The target is a secretion system C-terminal sorting domain-containing protein from Ignavibacteriota.

Target sequence: MEQNYPNPFNPTTKIRFSVPSQLRGSSLSSNVTLKVFDIYGNEIATLVDGELNSGEHSVVFDATGLPIGEYFYRLSSPTFSQTKSMGIIK

Starting nanobody, numbered sequentially along the chain: QVQLQESGGGLVQPGGSLRLSCAASGRLPSDARMSWFRQAPGKEREFVATAADSGIRTFYADSVQGRFTVSRDNAKNTVYLQMNSLKPEDTAVYYCAILQIDEDGEIRVYWGQGTQVTVSS

The predicted pose of the binder on its target:
Amino acid sequence: MEQNYPNPFNPTTKIRFSVPSQLRGSSLSSNVTLKVFDIYGNEIATLVDGELNSGEHSVVFDATGLPIGEYFYRLSSPTFSQTKSMGIIK
Amino acid sequence: QVQLQESGGGLVQPGGSLRLSCAASGRLPSDARMSWFRQAPGKEREFVATAADSGIRTFYADSVQGRFTVSRDNAKNTVYLQMNSLKPEDTAVYYCAILQIDEDGEIRVYWGQGTQVTVSS
Repeated sequence: MEQNYPNPFNPTTKIRFSVPSQLRGSSLSSNVTLKVFDIYGNEIATLVDGELNSGEHSVVFDATGLPIGEYFYRLSSPTFSQTKSMGIIK
Repeated sequence: QVQLQESGGGLVQPGGSLRLSCAASGRLPSDARMSWFRQAPGKEREFVATAADSGIRTFYADSVQGRFTVSRDNAKNTVYLQMNSLKPEDTAVYYCAILQIDEDGEIRVYWGQGTQVTVSS
């Protein structure tokens, strides 16, 4: 998963990520979540929640209405998880 | 375990300046974020400024943009907040924070004890 761009951002940013091919199977897709959290660990948004093909993906996050500050985004599947930070400005 | 010590708070007149310091002791990951927050009486703690460790990336709350400057000395594990053109609405306890993602992917925030800034005529 890549660092979001722009960072910091107002009000939209793009998050690019890869879904790896399954090692043990012929499946070309995986269940993936991409969620946004505040500094207290509260879930603020879900940007992706579903089955995605292996390969490159991107999503746009619109933070309109959220306070300025530090946030985190986490990409998760049954086989991997990665968390990065991002800054929301006005 | 990270320990944070803020200093540099005080009483200042409107239009004045202060420089806050926050020294971190202990081990810091190279990707840790050093940030400033503040809390005025009867209000929630709010974001002020951040300095990203792995890059020359800084950003500010809208209310302080152009008046405050965050910087860090990585050799001393110290973050600074230069506050210029202070206003009464800047009166608050200012907190240093270290934000990191641990080895398990969990979000960790370490808070300092705070330093009082009072802007009054």

All structures and effects on binding described here come from computer prediction, not from measurement.

The first design carries L99T in the binder's CDR3, and predicted binding is weaker. Leu99 rests against the target's Ile39, Glu70 and Phe72, whereas with threonine the complex cannot be modelled reliably. A shorter, more polar side chain probably covers this largely hydrophobic patch less well. Leucine stays.

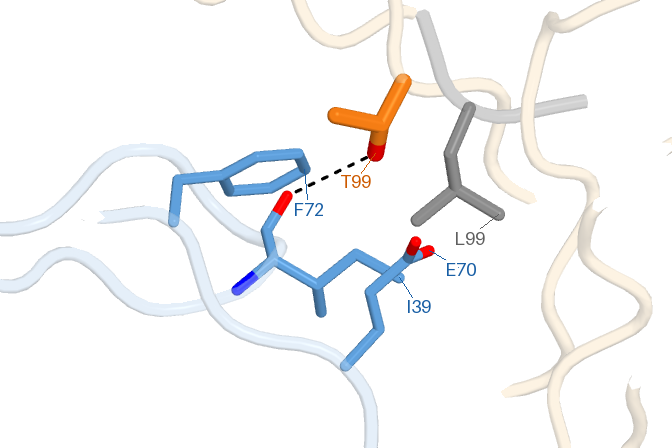
L99T beside the target's Ile39, Glu70 and Phe72, with the old side chain in gray, the new one in orange and target residues in blue. Here and below, any dashes link polar atoms that lie close in one sampled model; the text follows the consensus of the predictions, so the two can differ.

With R33I in CDR1, predicted binding becomes much stronger. Arg33 makes a hydrogen bond to the target's Ser85; isoleucine gives that up and lies against Glu70 on a target strand. The binder's Phe59 also gains contact with Ile68, while its Leu99 loses contact with Phe72. A compact nonpolar group seems to suit this spot better than a long, charged one. This becomes the best design so far.

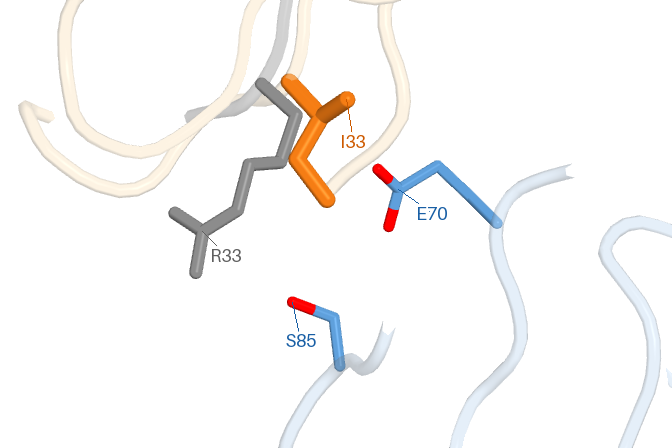
R33I with the target's Glu70 and Ser85.

At the same position, I33Y makes predicted binding much weaker. The contact between Ile33 and the target's Glu70 gives way to a model with no dependable binding arrangement. Tyrosine's rigid ring may be too bulky for the space, and isoleucine is retained.

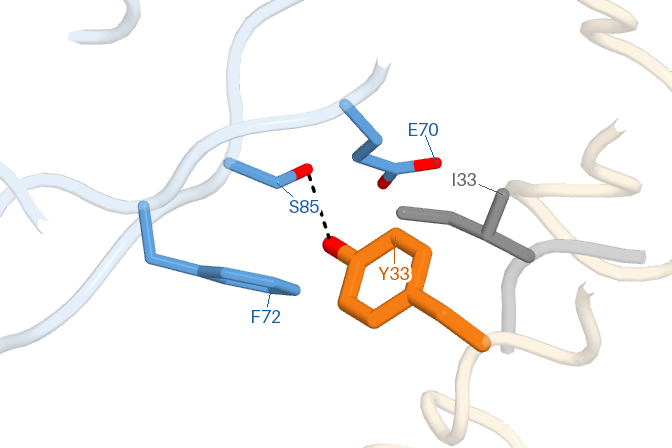
I33Y with the target's Glu70, Phe72 and Ser85.

The CDR3 mutation I107L gives much weaker predicted binding than the best design so far. Ile107 nestles among the target's Phe37, Ile39 and Phe72, but the leucine version finds no convincing placement. Since the two side chains differ in branching rather than size, this hydrophobic patch appears to select for shape.

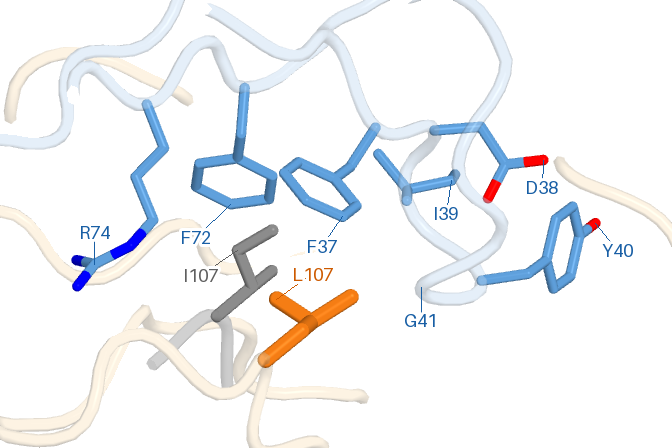
I107L with the surrounding target residues, including Phe37, Ile39 and Phe72.

Predicted binding is also much weaker with R57K in CDR2. Arg57 leans on Asn7 in a target loop, which lysine only grazes. The binder's Phe59 loses Ile68, and its Leu99 trades Glu70 for Phe72. The positive charge is preserved, so the loss more likely reflects a poorer fit against the loop.

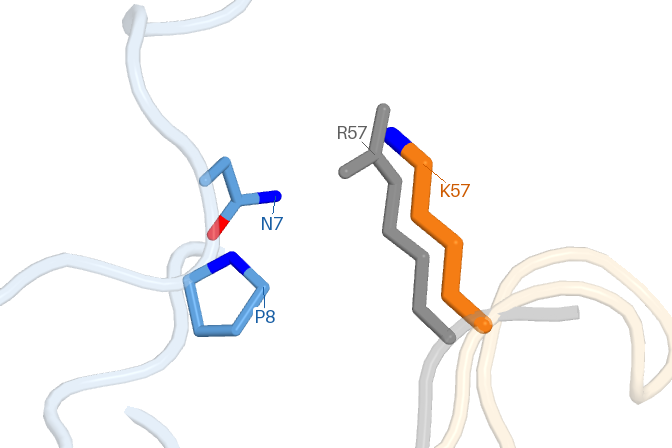
R57K with the target's Asn7 and Pro8.

S54A, also in CDR2, leaves predicted binding essentially unchanged. Neither serine nor alanine holds a lasting contact with the target, so the hydroxyl group seems to matter little. The mutation is not carried forward.

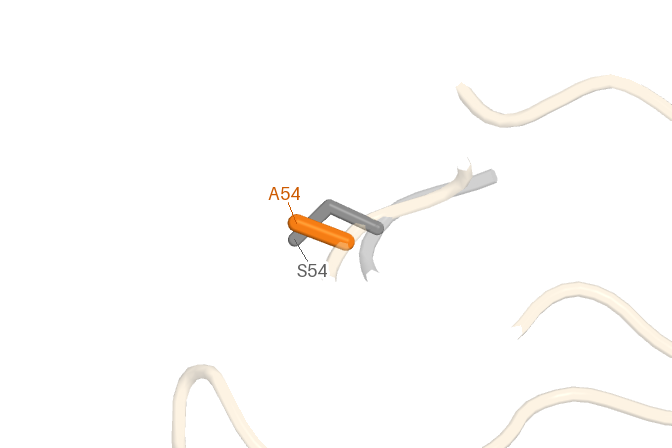
S54A, with no target residue near enough to be drawn.

Introducing A52P into CDR2 weakens predicted binding sharply. Ala52 just brushes the target's Glu70, and proline makes no regular contact. The binder's Trp111 picks up Tyr40, while its Phe59 loses Ile68. These small shifts hardly explain the result; proline may impose a backbone shape that suits this part of the loop poorly.

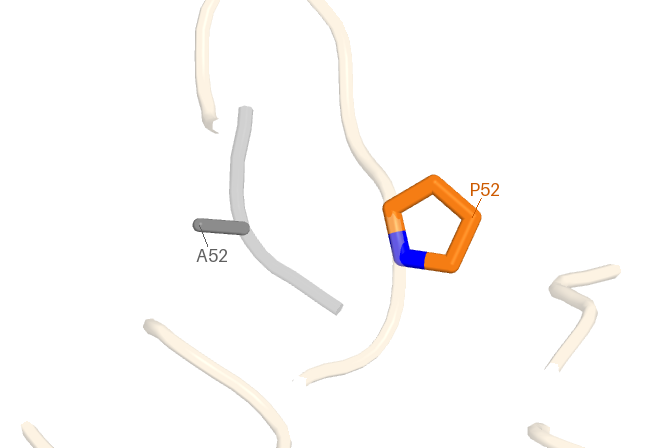
A52P, with the earlier binder overlaid on the new pose and no target residue close enough to show.

The charge reversal E106R in CDR3 has no appreciable effect on predicted binding. Both side chains only skim the target's Arg74, and the binder's Leu99 regains Phe72. The charge at this position appears to count for little, and glutamate stays.

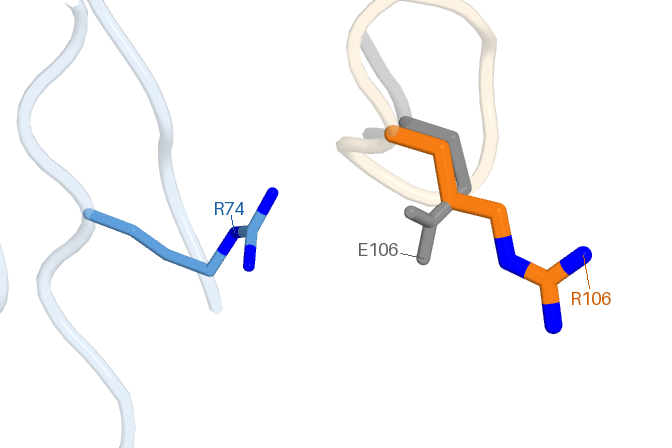
E106R with the target's Arg74.

The next design introduces A52G, and predicted binding is stronger. Glycine loses alanine's faint contact with the target's Glu70 and adds none, so contacts do not account for the gain. Taken with the proline result, it suggests that CDR2 benefits from backbone freedom or spare room here. The design with Ile33 and Gly52 is now the best so far.

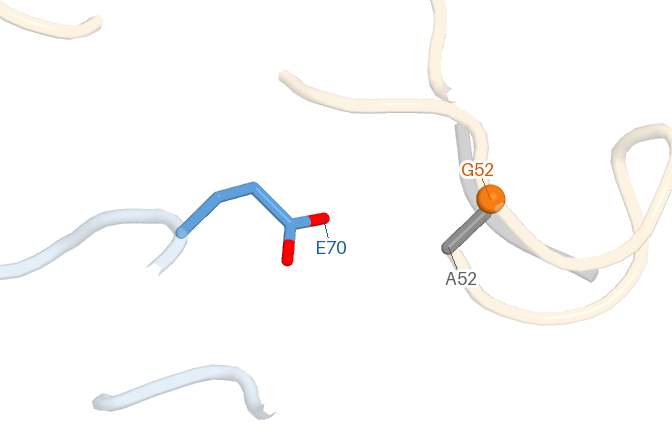
A52G with the target's Glu70.

Against that design, I56R in CDR2 leads to much weaker predicted binding. Neither residue engages the target consistently. Elsewhere, the binder's Glu106 forms a salt bridge with Arg74, its Leu99 reaches Phe72 and its Ile107 reaches Thr83, none of which explains a loss. Isoleucine may help support the loop itself, and it is kept.

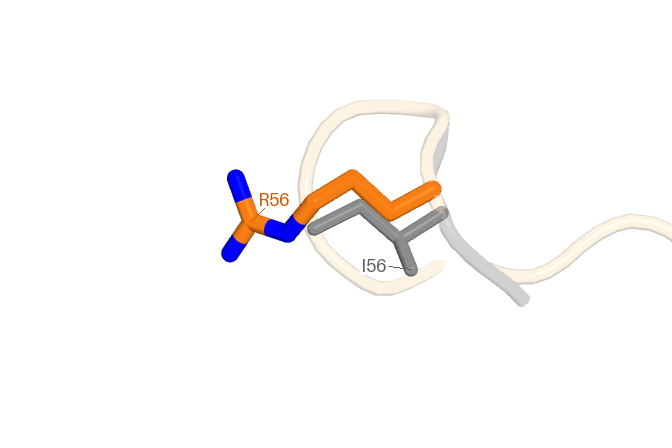
I56R, with no target residue within drawing range.

R57P strengthens predicted binding. In the best design so far, Arg57 lies against the target's Asn7 and Pro8 and forms a salt bridge with Glu70. Proline keeps the loop contacts without the salt bridge. The binder's Ile33 now reaches Phe72, although Phe59 loses Ile68 and Gly105 loses a backbone hydrogen bond to Thr83. Proline's compact ring may fit the target loop while steadying CDR2, making a positive charge unnecessary. Pro57 joins Ile33 and Gly52 in the best design so far.

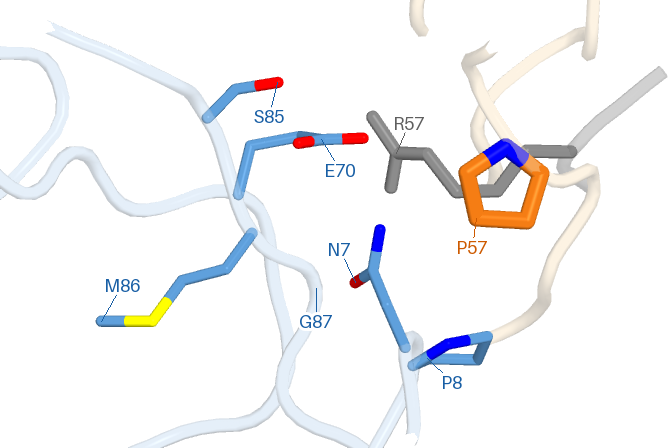
R57P with nearby target residues, including Asn7, Pro8 and Glu70.

Enlarging a CDR2 aromatic with F59W makes predicted binding far weaker. Phe59 sits against the target's Pro8, Gly69, Glu70, Gly87 and Ile89. Tryptophan keeps these contacts, adds Ile88 and donates a hydrogen bond to Glu70. However, the binder's Ile33 and Thr50 no longer press against Glu70, and its Ile107 loses Ile39, though Leu99 gains Phe72. The larger ring seems to win its own contacts at the expense of the surrounding fit.

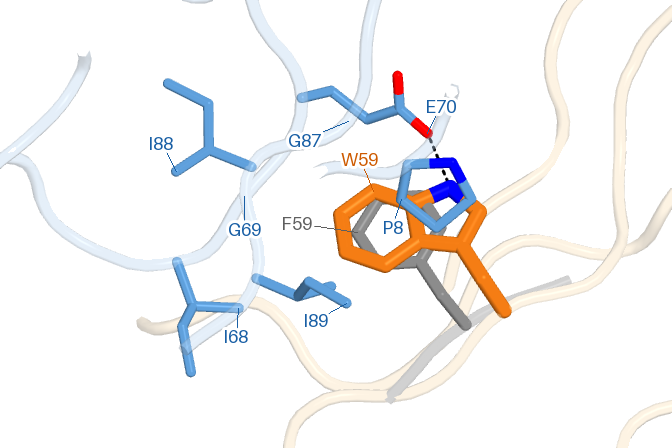
F59W with nearby target residues, including Pro8, Glu70, Ile88 and Ile89.

For P57H, predicted binding falls well below that of the best design so far. Pro57 rests on the target's Asn7 and Pro8, whereas histidine yields no trustworthy model of the complex. Like lysine, it may fit that loop poorly, and it lacks proline's backbone restraint.

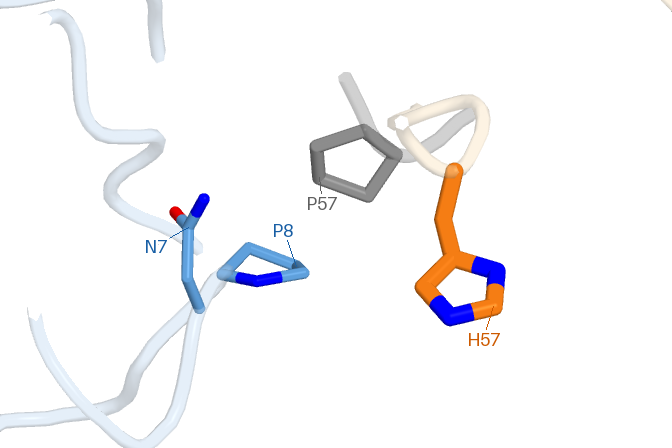
P57H overlaid on the earlier design's pose, with the target's Asn7 and Pro8.

Much weaker predicted binding follows from I107M, and the binder docks differently. Where isoleucine meets the target's Phe37, Ile39 and Phe72, methionine meets Phe37 and Gly41. As with leucine, hydrophobicity alone seems insufficient: a flexible, unbranched chain does not reproduce isoleucine's fit.

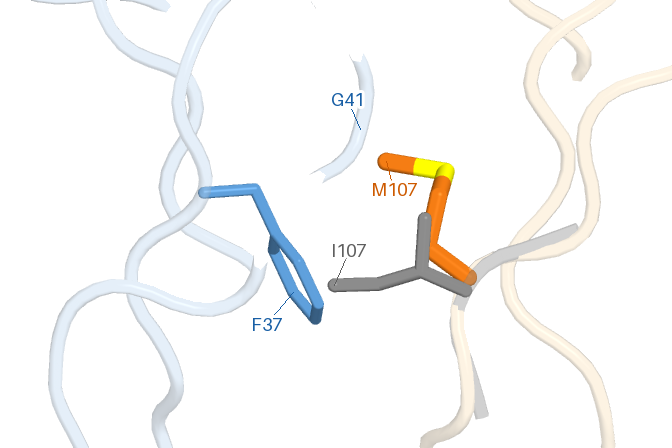
I107M with the target's Phe37 and Gly41, the earlier binder overlaid on the new pose.

Adding a methyl group to CDR3 through G105A weakens predicted binding. Alanine keeps glycine's backbone hydrogen bond to the target's Arg74, adds one to Thr83, and touches Ser81 and Gln82. The binder's Leu99 gains Phe72 and its Glu106 pairs with Arg74, but its Ile107 loses Ile39. Glycine may allow a loop shape that seats Ile107 better, and it remains in place.

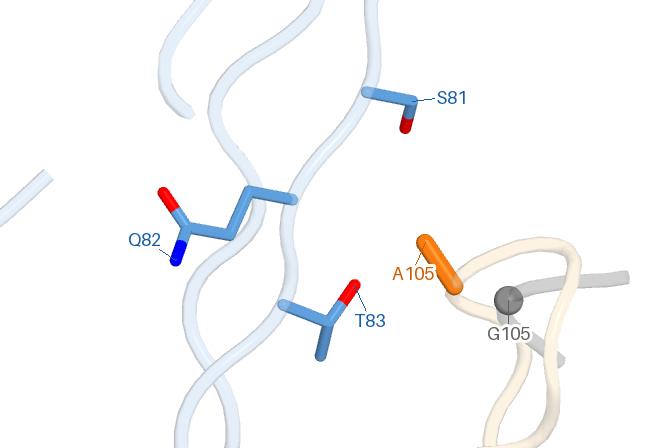
G105A with the target's Ser81, Gln82 and Thr83.

With F59Y, predicted binding is much weaker. Phenylalanine's contacts, from the target's Pro8 across to Ile89, are replaced by an arrangement too uncertain to interpret. Tyrosine adds only a hydroxyl group, so this result and the tryptophan one suggest a site with little tolerance for extra bulk or polarity.

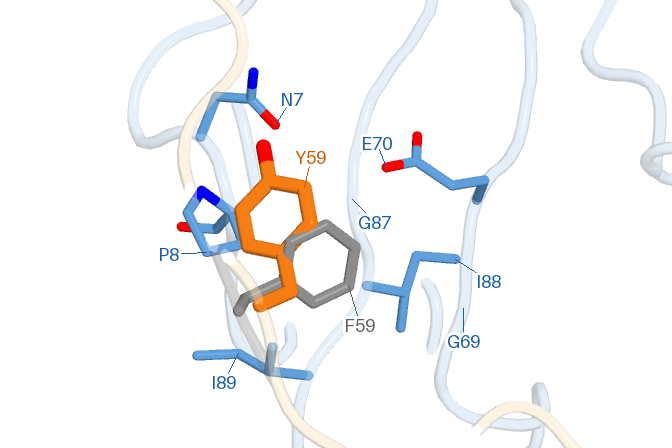
F59Y overlaid on the earlier design's pose, with target residues including Pro8, Glu70 and Ile89.

The CDR1 mutation I33H gives weaker predicted binding than the best design so far. Ile33 touches the target's Glu70 and Phe72; histidine stays against Glu70 and hydrogen-bonds to it, but loses Phe72. The binder's Ser35 also bonds to Glu70, its Ile56 touches that residue, and its Leu99 gains Phe72. As with arginine and tyrosine, the capacity for hydrogen bonding seems worth less here than a compact nonpolar shape.

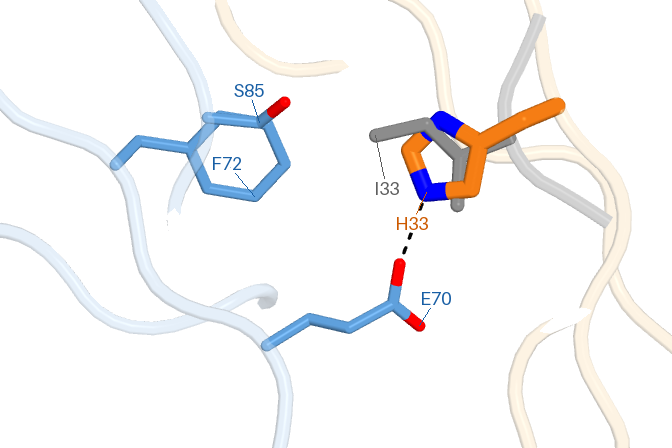
I33H with the target's Glu70, Phe72 and Ser85.

Shortening the CDR3 side chain with I107V also weakens predicted binding. Valine keeps the target's Phe72 but loses Phe37 and Ile39. The binder's Leu99 gains Phe72, Gly105 bonds to Thr83 and Glu106 pairs with Arg74, apparently without compensating. Valine shares isoleucine's branching next to the backbone, which may be why it costs less than leucine or methionine, but it seems too short to span the patch.

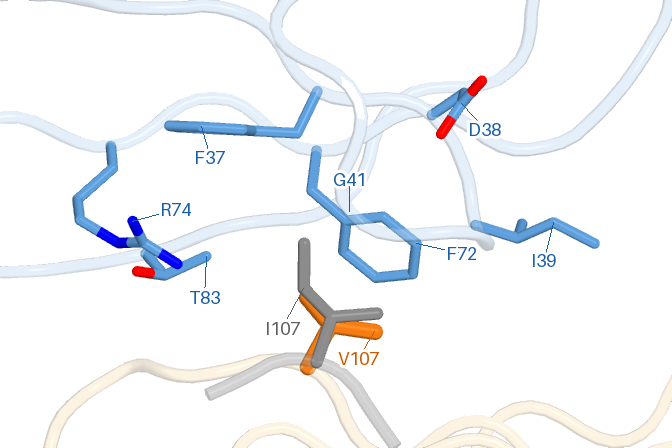
I107V with the surrounding target residues, including Phe37, Ile39 and Phe72.

The best design overall combines R33I, A52G and R57P. Its predicted binding is much stronger than that of the starting nanobody, and its interface is modelled with confidence.

Final sequence: QVQLQESGGGLVQPGGSLRLSCAASGRLPSDAIMSWFRQAPGKEREFVATAGDSGIPTFYADSVQGRFTVSRDNAKNTVYLQMNSLKPEDTAVYYCAILQIDEDGEIRVYWGQGTQVTVSS

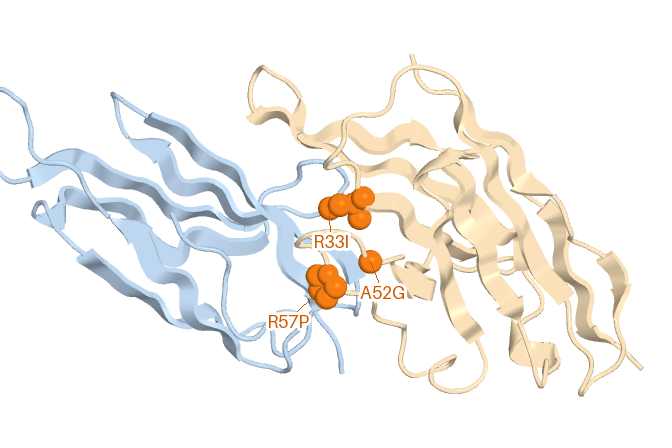
The final complex, with the target in pale blue, the binder in pale orange and the side chains that differ from the start as orange spheres.

The predictions favor a binder that covers two neighboring areas of this target with closely fitted, mostly nonpolar side chains. One centers on the target's Phe37, Ile39 and Phe72. It is best served by isoleucine at binder position 107, with Ile101 alongside and Val109 and the framework's Phe37 and Trp111 gathered around Ile39. The other runs from the target's Asn7 and Pro8 across Gly69 and Glu70 to Gly87 and Ile89, and favors proline at binder position 57 and phenylalanine at 59. The binder's Phe47 and Asp62 extend this area to Ile68. Between the areas, the binder's Ile33 and Leu99 lie against Glu70 while Thr50 supplies a hydrogen bond to it. Of these supporting residues, only positions 33 and 99 were varied.

Glycine is favored at binder positions 52 and 105, probably for the loop shapes it permits, and isoleucine is preferred to arginine at 56 despite making no lasting contact. Positions 54 and 106 tolerate the substitutions tried. The predictions argue against larger or more polar rings at 59, arginine or aromatic rings at 33, threonine at 99, proline at 52, lysine or histidine at 57, and even close relatives of isoleucine at 107. Extra hydrogen bonds and salt bridges do not by themselves improve predicted binding; preserving the nonpolar fit appears to matter more.